Client: A tyrosine sits on a loop among the helices of my target site, on the regulatory protein RecX from Clostridium beijerinckii.

The target sequence is: MAKMTKIEIQKRNKERVNLFLDGEYAFSISAELVYKESLKVNSEINPEKLRTLAESENFMRCKESALRIIEKTYKTEKEVRDKLKLKEYDESSIDKAIEFLKKYNFINDGNYTKIFIKDKLRSMGSQKIKYTLLRKGICKEIIDEELLNLDKENEKDVAFDIAQKKYNLIKNKETDTYKISGKLYRYLISKGYNTEVTSQVIKKVMAVDVDDF

My starting design, a 67-residue minibinder, is: SKEETEKKLEKAAETASKKIQKALQETFDNDGDDDGSFAKAQNPLARKIRKLSRELFEEEEKEEAAQ

Modelled complex:
């Protein structure tokens, strides 16, 4: 038997409490379980029985939270893991919840990468796509493999359309072709196009406007 | 019962896995027409799994209270 010495509401997840047995932190459980089990400071409890119940509930709550997270939008493994850490779930519960989500295809970083690239190539360059996927925790090797399969002419076509629209806005306010070129360059780099694509696209955009007529 | 609820959860999760794979294949094959189709397929399946998972835990609590 052990003595409950403190029950402390968590800062980042007010539905959970930290339990202290014999002056030391033991584990965390839901506030609901505190109520259902009538846990009180100074009560004597069986620590093994409470630990077993807490572990089962912690996993269920963590899995439930993970399912709510991916219910809203598709996520990478890292994105789900980071959100569960912010809710102060223990590492063991998080690992089990992640494995459940992977087993049933609620998360899959390979599939996430394919969908993200297909969607984002319409509005940004491969450099920004790569940077963003790295920050989302996707393995560099997966990203590089998928980016090798890209149609480079399609990337240039998208970049040209983006640059043409920007050029039309700039030329209304600026007549110095050197300044226009500089603004377009910085803009396309910020959209994630590399220097070679950016330079080729700017040359094409500005050459079209310098027509014979 | 706990066993019956566990069977329901496993069957629902397997069904969800199959539907998610189908939605992914359709997204890969469909060239840009339905940007939200994968999320639309996943969202209701995740809700169902979440509710069954809570139901399973509640059945476990009832069995413990009856003992």
């Amino acid at each position: 038997m052990a003595k409950m010495t403190k029950i402390e509401i968590q800062k980042r997840n007010k539905e959970r409490v930290n339990l202290f047995l014999d002056g030391e932190y033991a584990f965390s459980i839901s506030a609901e379980l505190v109520y259902k089990e009538s846990l009180k400071v100074n009560s004597e409890i069986n620590p093994e029985k409470l630990r077993t119940l807490a572990e089962s509930e912690n996993f269920m709550r963590c899995k439930e939270s993970a399912l709510r997270i991916i219910e809203k939008t598709y996520k990478t493994e890292k994105e789900v893991r980071d959100k569960l850490k912010l809710k102060e779930y223990d590492e063991s519960s998080i690992d089990k919840a992640i494995e459940f989500l992977k087993k049933y295809n609620f998360i899959n970083d390979g599939n996430y990468t394919k969908i993200f690239i297909k969607d984002k190539l319409r509005s940004m360059g491969s450099q920004k796509i790569k940077y963003t996927l790295l920050r989302k925790g996707i393995c560099k090797e997966i990203i590089d493999e998928e980016l090798l399969n890209l149609d480079k002419e399609n990337e240039k076509d998208v970049a040209f359309d983006i640059a043409q629209k920007k050029y039309n806005l700039i030329k209304n306010k600026e007549t110095d072709t050197y300044k226009i070129s500089g603004k377009l360059y910085r803009y396309l780099i910020s959209k994630g196009y590399n220097t070679e694509v950016t330079s080729q696209v700017i040359k094409k955009v500005m050459a079209v406007d310098v027509d014979d007529f | 019962s706990k066993e019956e609820t566990e069977k329901k959860l496993e069957k629902a999760a397997e069904t969800a896995s199959k539907k998610i794979q189908k939605a992914l294949q359709e997204t890969f094959d469909n060239d840009g027409d339905d940007d939200g189709s994968f999320a639309k397929a996943q969202n209701p399946l995740a809700r169902k799994i979440r509710k069954l998972s809570r139901e399973l835990f509640e059945e476990e609590e009832k069995e413990e209270a009856a003992q």

Consultant: Every structure and every change in binding we discuss is computed, not measured. Each mutant is built on the best design so far and compared with it.

Client: What would you expect G32D/R50E to do to binding, if anything?

Consultant: Weaken it, by prediction. The binder's loop loses a flexible glycine, and position 50 in helix 2 flips from positive to negative. Neither the start nor this mutant has a reliable placement on the target, so I can't point to a lost contact.

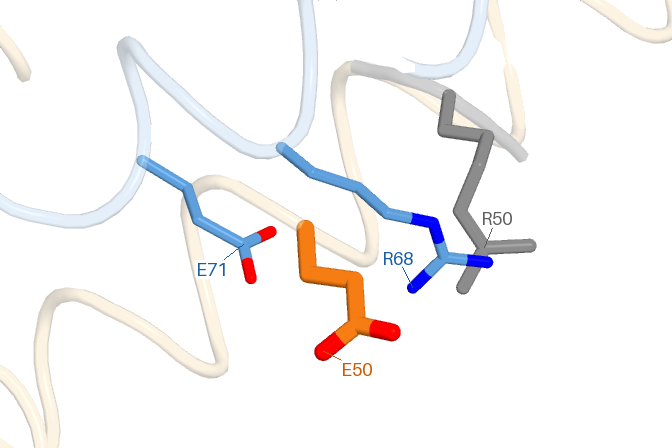
R50E near target R68 and E71, with the old binder overlaid on the new pose; the old side chain is gray, the new one orange and the target's residues blue. In every panel, a dashed line is a polar contact in that particular model; the text goes by what most predictions agree on, which may be fewer bonds.

Client: Say we engineer in L45M/R50Y. Gain, loss, or no real change?

Consultant: A predicted loss. In binder helix 2, a branched leucine becomes a more flexible methionine, and a charged arginine becomes a neutral aromatic. The binding geometry is too uncertain to say which matters.

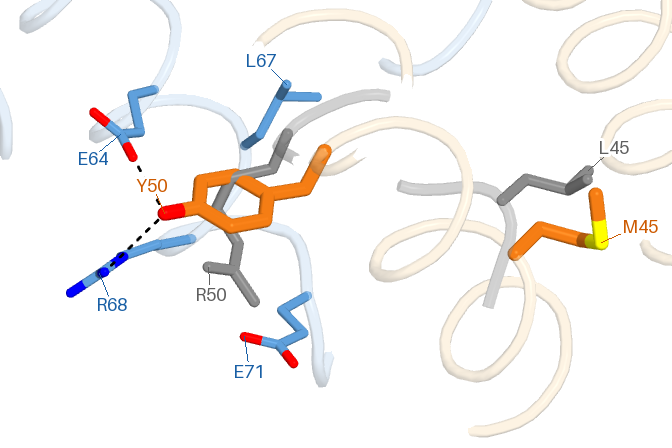
R50Y and L45M, with target E64, L67, R68 and E71.

Client: Does the D35T mutant bind more tightly or more loosely?

Consultant: Neither; it is expected to bind about as well. Threonine removes a negative charge near the beginning of binder helix 2, but remains small and polar. The pose is still unresolved, and we keep the start.

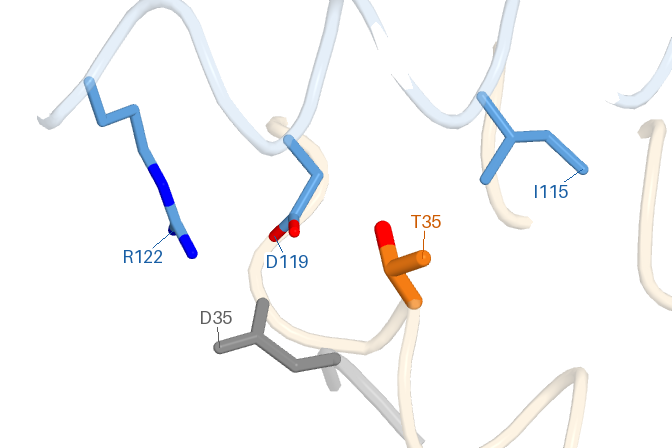
D35T, with target I115, D119 and R122.

Client: What should S17I/D31Q do?

Consultant: Weaken predicted binding. Binder helix 1 trades a small hydrogen-bonding side chain for a bulkier hydrophobic one, and the loop loses a charge. Without a dependable pose, the cause stays open.

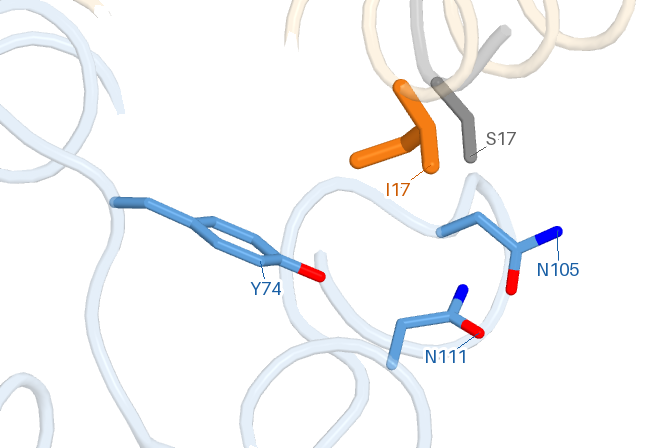
S17I, with target Y74, N105 and N111 and the old binder overlaid on the new pose.

Client: Is D29E/R54K a gain or a loss?

Consultant: A computed loss. Both mutations preserve charge: the acid in binder helix 1 gets longer, and arginine's broad guanidinium group in helix 2 becomes an amine. Side-chain shape may matter, though I have no trustworthy contacts to show how.

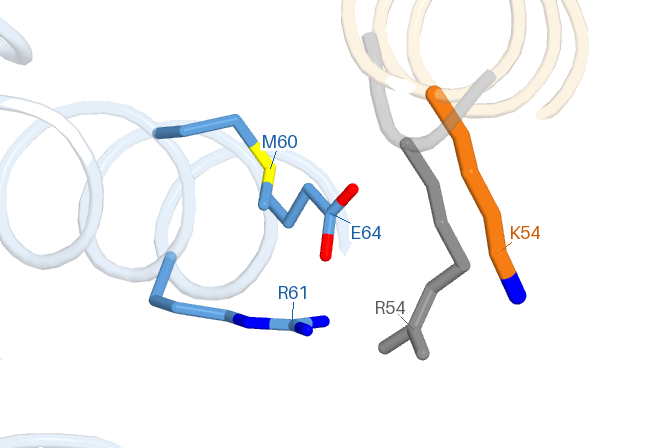
R54K, with target M60, R61 and E64.

Client: Would Q21E/F57R bind more tightly or more loosely?

Consultant: More loosely, as modelled. The binder gains an acid in helix 1 and exchanges an aromatic ring in helix 2 for a positive charge. Its placement remains unclear, and either mutation could be responsible.

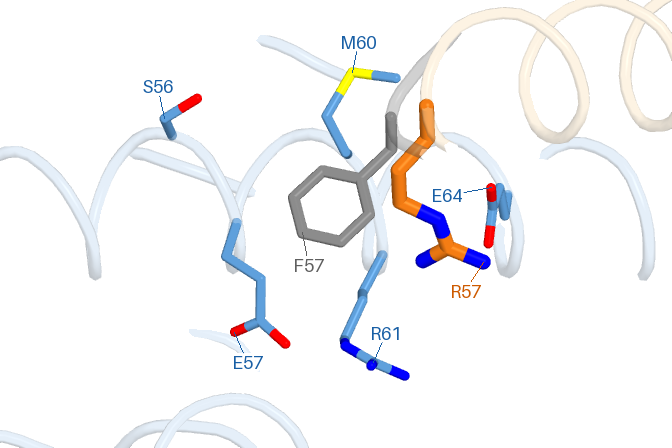
F57R, with target S56, E57, M60, R61 and E64.

Client: What do you expect from I20E/R47H?

Consultant: I expect weaker binding. A hydrophobic residue in binder helix 1 becomes charged, and a long cation in helix 2 becomes a shorter, mostly neutral ring. Such swaps can cost packing or ion pairs, but no reliable pose confirms that here.

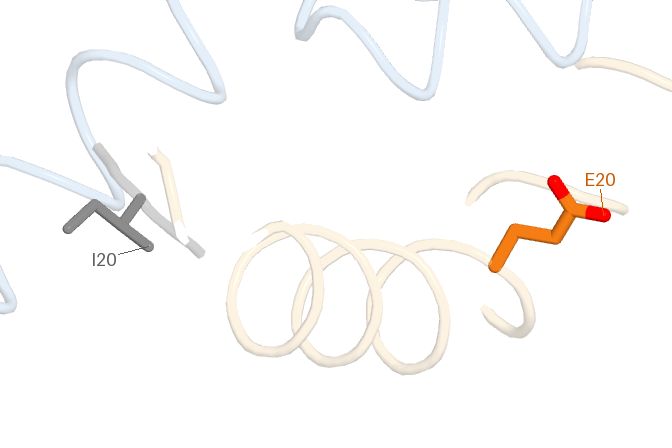
I20E, with the old binder overlaid on the new pose and no target residue near enough to draw.

Client: Say we make D31E/R54K. Gain, loss, or neither?

Consultant: A predicted loss, again with no settled pose. An acid in the binder's loop lengthens, and lysine returns to helix 2. R54K is shared with D29E/R54K, which makes it a suspect, but neither pair isolates it.

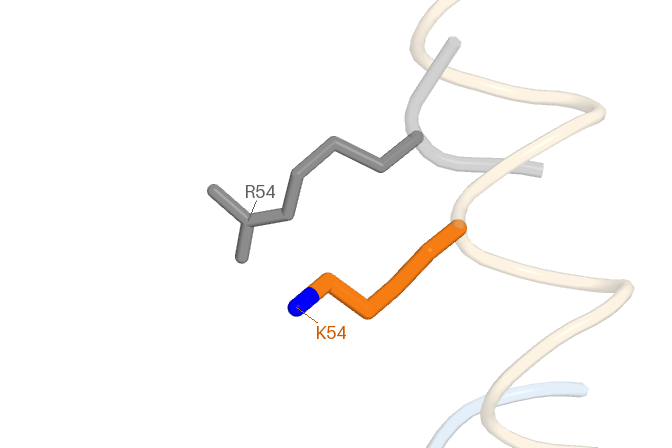
R54K, with the old binder overlaid on the new pose and no target residue within drawing range.

Client: Is D29E/R47K tighter or looser?

Consultant: Looser, by prediction, so the start remains the best design so far. Both binder helices keep their charges, while reach and hydrogen-bonding geometry change. The placement is too uncertain to explain the result.

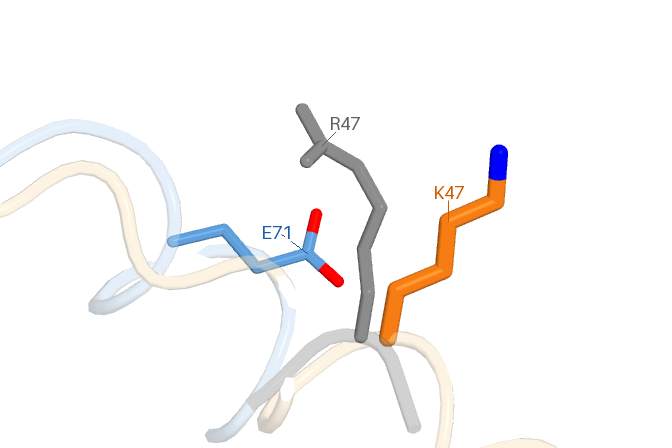
R47K, with target E71.

Client: What would Q42F do to binding?

Consultant: Strengthen it greatly, the predictions say, and we carry it forward. With glutamine at this helix 2 position, the binder has no convincing pose. With phenylalanine it has one, and the ring rests against target I70, F106 and the loop tyrosine, Y74. This single mutation earns the credit. I infer that these residues form a hydrophobic patch, better covered by a nonpolar side chain than by an amide that needs hydrogen-bond partners.

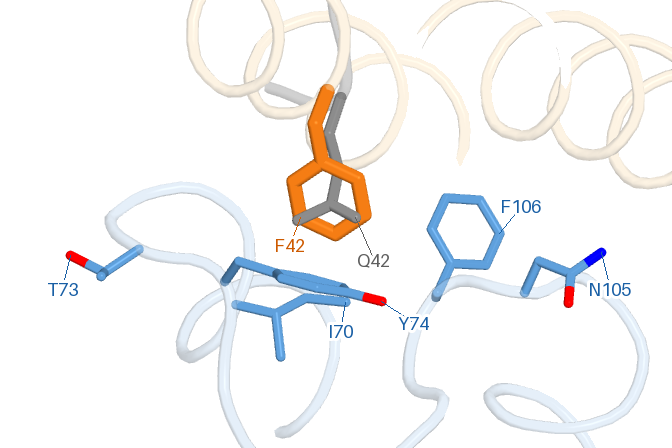
Q42F, with target I70, T73, Y74, N105 and F106.

Client: Say we add F57R alone to that design. Gain or loss?

Consultant: Probably a loss in predicted binding, so F57 stays. In binder helix 2, the ring lies against target E57 and M60. Arginine still touches M60 and forms a salt bridge with target E64, but also presses against the like-charged R61.

Meanwhile, binder R54 loses its own bridge to E64, binder L56 meets M60, and binder E61 approaches another acid, target E32. The new bridge may merely replace the old one, while repulsion increases.

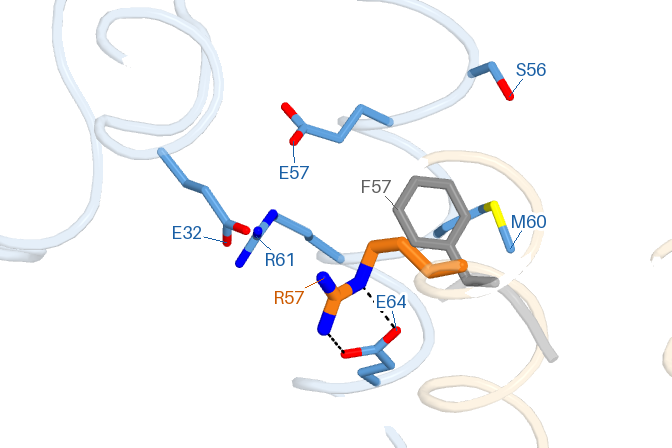
F57R, with target E32, S56, E57, M60, R61 and E64.

Client: Does D35M/N43A bind more tightly or more loosely than the best design so far?

Consultant: Slightly more tightly, as modelled, and both helix 2 mutations are kept. Binder D35 only grazes target R122, whereas methionine nestles among target Y74, Y112, I115 and F116. Binder N43 leans on target E71, which alanine scarcely reaches. In helix 1, binder F28 shifts from target I115 to K118, and binder T27 loses its contact with K118.

A flexible, nonpolar methionine plausibly suits that largely aromatic cluster, which would also fit the small, polar threonine making no difference earlier. Still, I can't separate its effect from that of N43A.

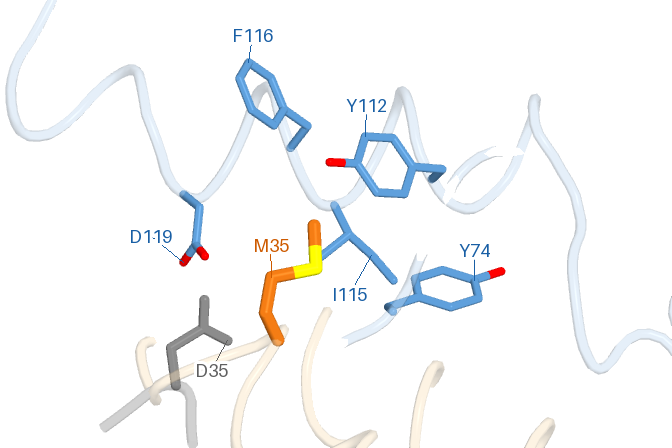
D35M, with target Y74, Y112, I115, F116 and D119 and the old binder overlaid on the new pose.

Client: What would you expect of D34G/F42I?

Consultant: Slightly stronger predicted binding, making this the best design so far. At the start of helix 2, binder D34 sits against target D119, acid beside acid. Glycine removes that charge, and the backbones of binder G34 and M35 both hydrogen-bond to D119.

In the preceding design, binder F42 touches target L67, I70, E71 and F106; the smaller isoleucine touches I70 and Y74. Binder F28 regains target I115 and binder R54 meets target M60, while binder A46 and I49 lose target E71 and L67, respectively. Relief of repulsion may outweigh any lost packing, but neither mutation is seen alone.

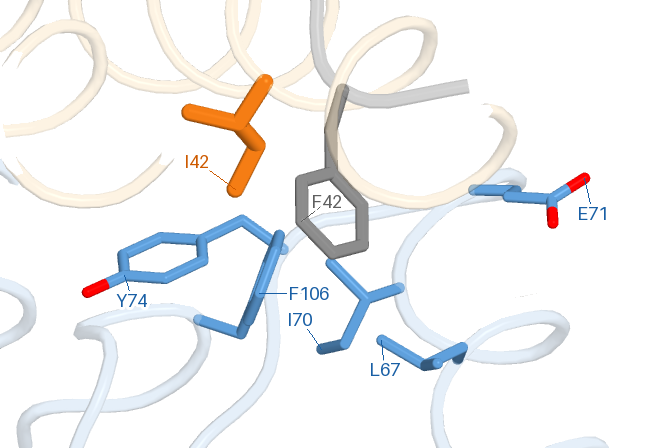
F42I, with target L67, I70, E71, Y74 and F106.

Client: Say we engineer in R54K/F57R. Gain, loss, or no real change?

Consultant: No real change is predicted, so neither helix 2 mutation is kept. Binder R54 touches target M60 and bridges to E64, but lies near the positive R61; lysine instead makes a backbone hydrogen bond with E64. Binder F57 covers target S56, E57 and M60, whereas arginine contacts E57, M60 and the like-charged R61, and bridges to E64. Binder S53 switches its hydrogen bond from target K63 to E64, and binder I49 regains target L67.

Position 57 seems to inherit both the bridge and the repulsion from position 54. That could explain why this pair breaks even while F57R alone probably loses, though the parent designs also differ.

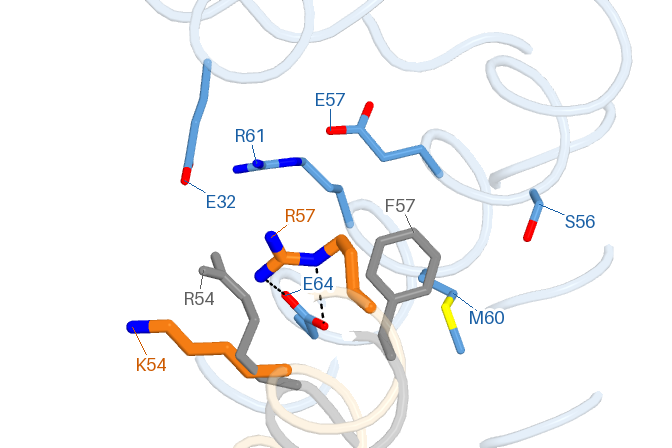
F57R and R54K, with target E32, S56, E57, M60, R61 and E64.

Client: Which design is best overall?

Consultant: The one carrying D34G/D35M/Q42I/N43A. It has a confidently modelled interface and is predicted to bind far better than the start.

Its sequence is: SKEETEKKLEKAAETASKKIQKALQETFDNDGDGMGSFAKAIAPLARKIRKLSRELFEEEEKEEAAQ

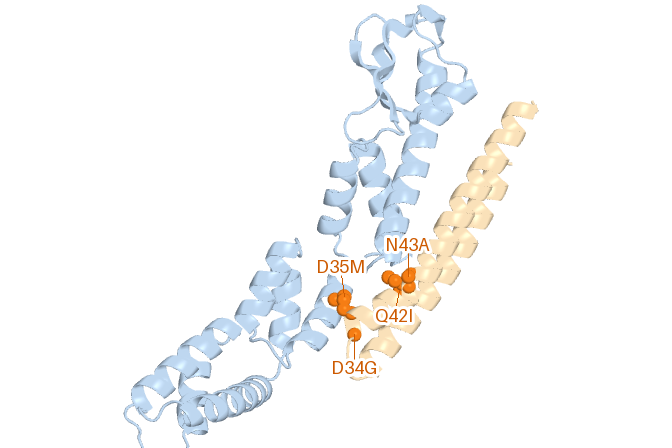
The whole final complex, with the target pale blue, the binder pale orange and side chains that differ from the start as orange spheres.

Client: So what does this target want from a binder?

Consultant: Above all, the predictions favor a hydrophobic side chain at binder position 42, against target I70 and Y74; phenylalanine and isoleucine both serve. Smaller gains, from paired mutations, favor methionine at 35 in the cluster around target Y112 and F116, alongside alanine at 43, and glycine at 34, offering its backbone to target D119.

The final model suggests what else to preserve. In helix 1, binder S17 hydrogen-bonds to target Y104 and N105, nonpolar I20 meets target F106, and L24 and F28 cover target I115. In helix 2, binder R47 and R50 pair with target E71, R54 pairs with target E64, and F57 lies on target M60. Mutants altering binder 17, 20, 47, 50, 54 or 57 bring no predicted gain, though nearly all are doubles, so individual blame is uncertain.

The predictions argue against polar glutamine at 42 and, more tentatively, against an acid beside target D119, extra positive charge beside target R61, and replacing the arginines that reach target E71.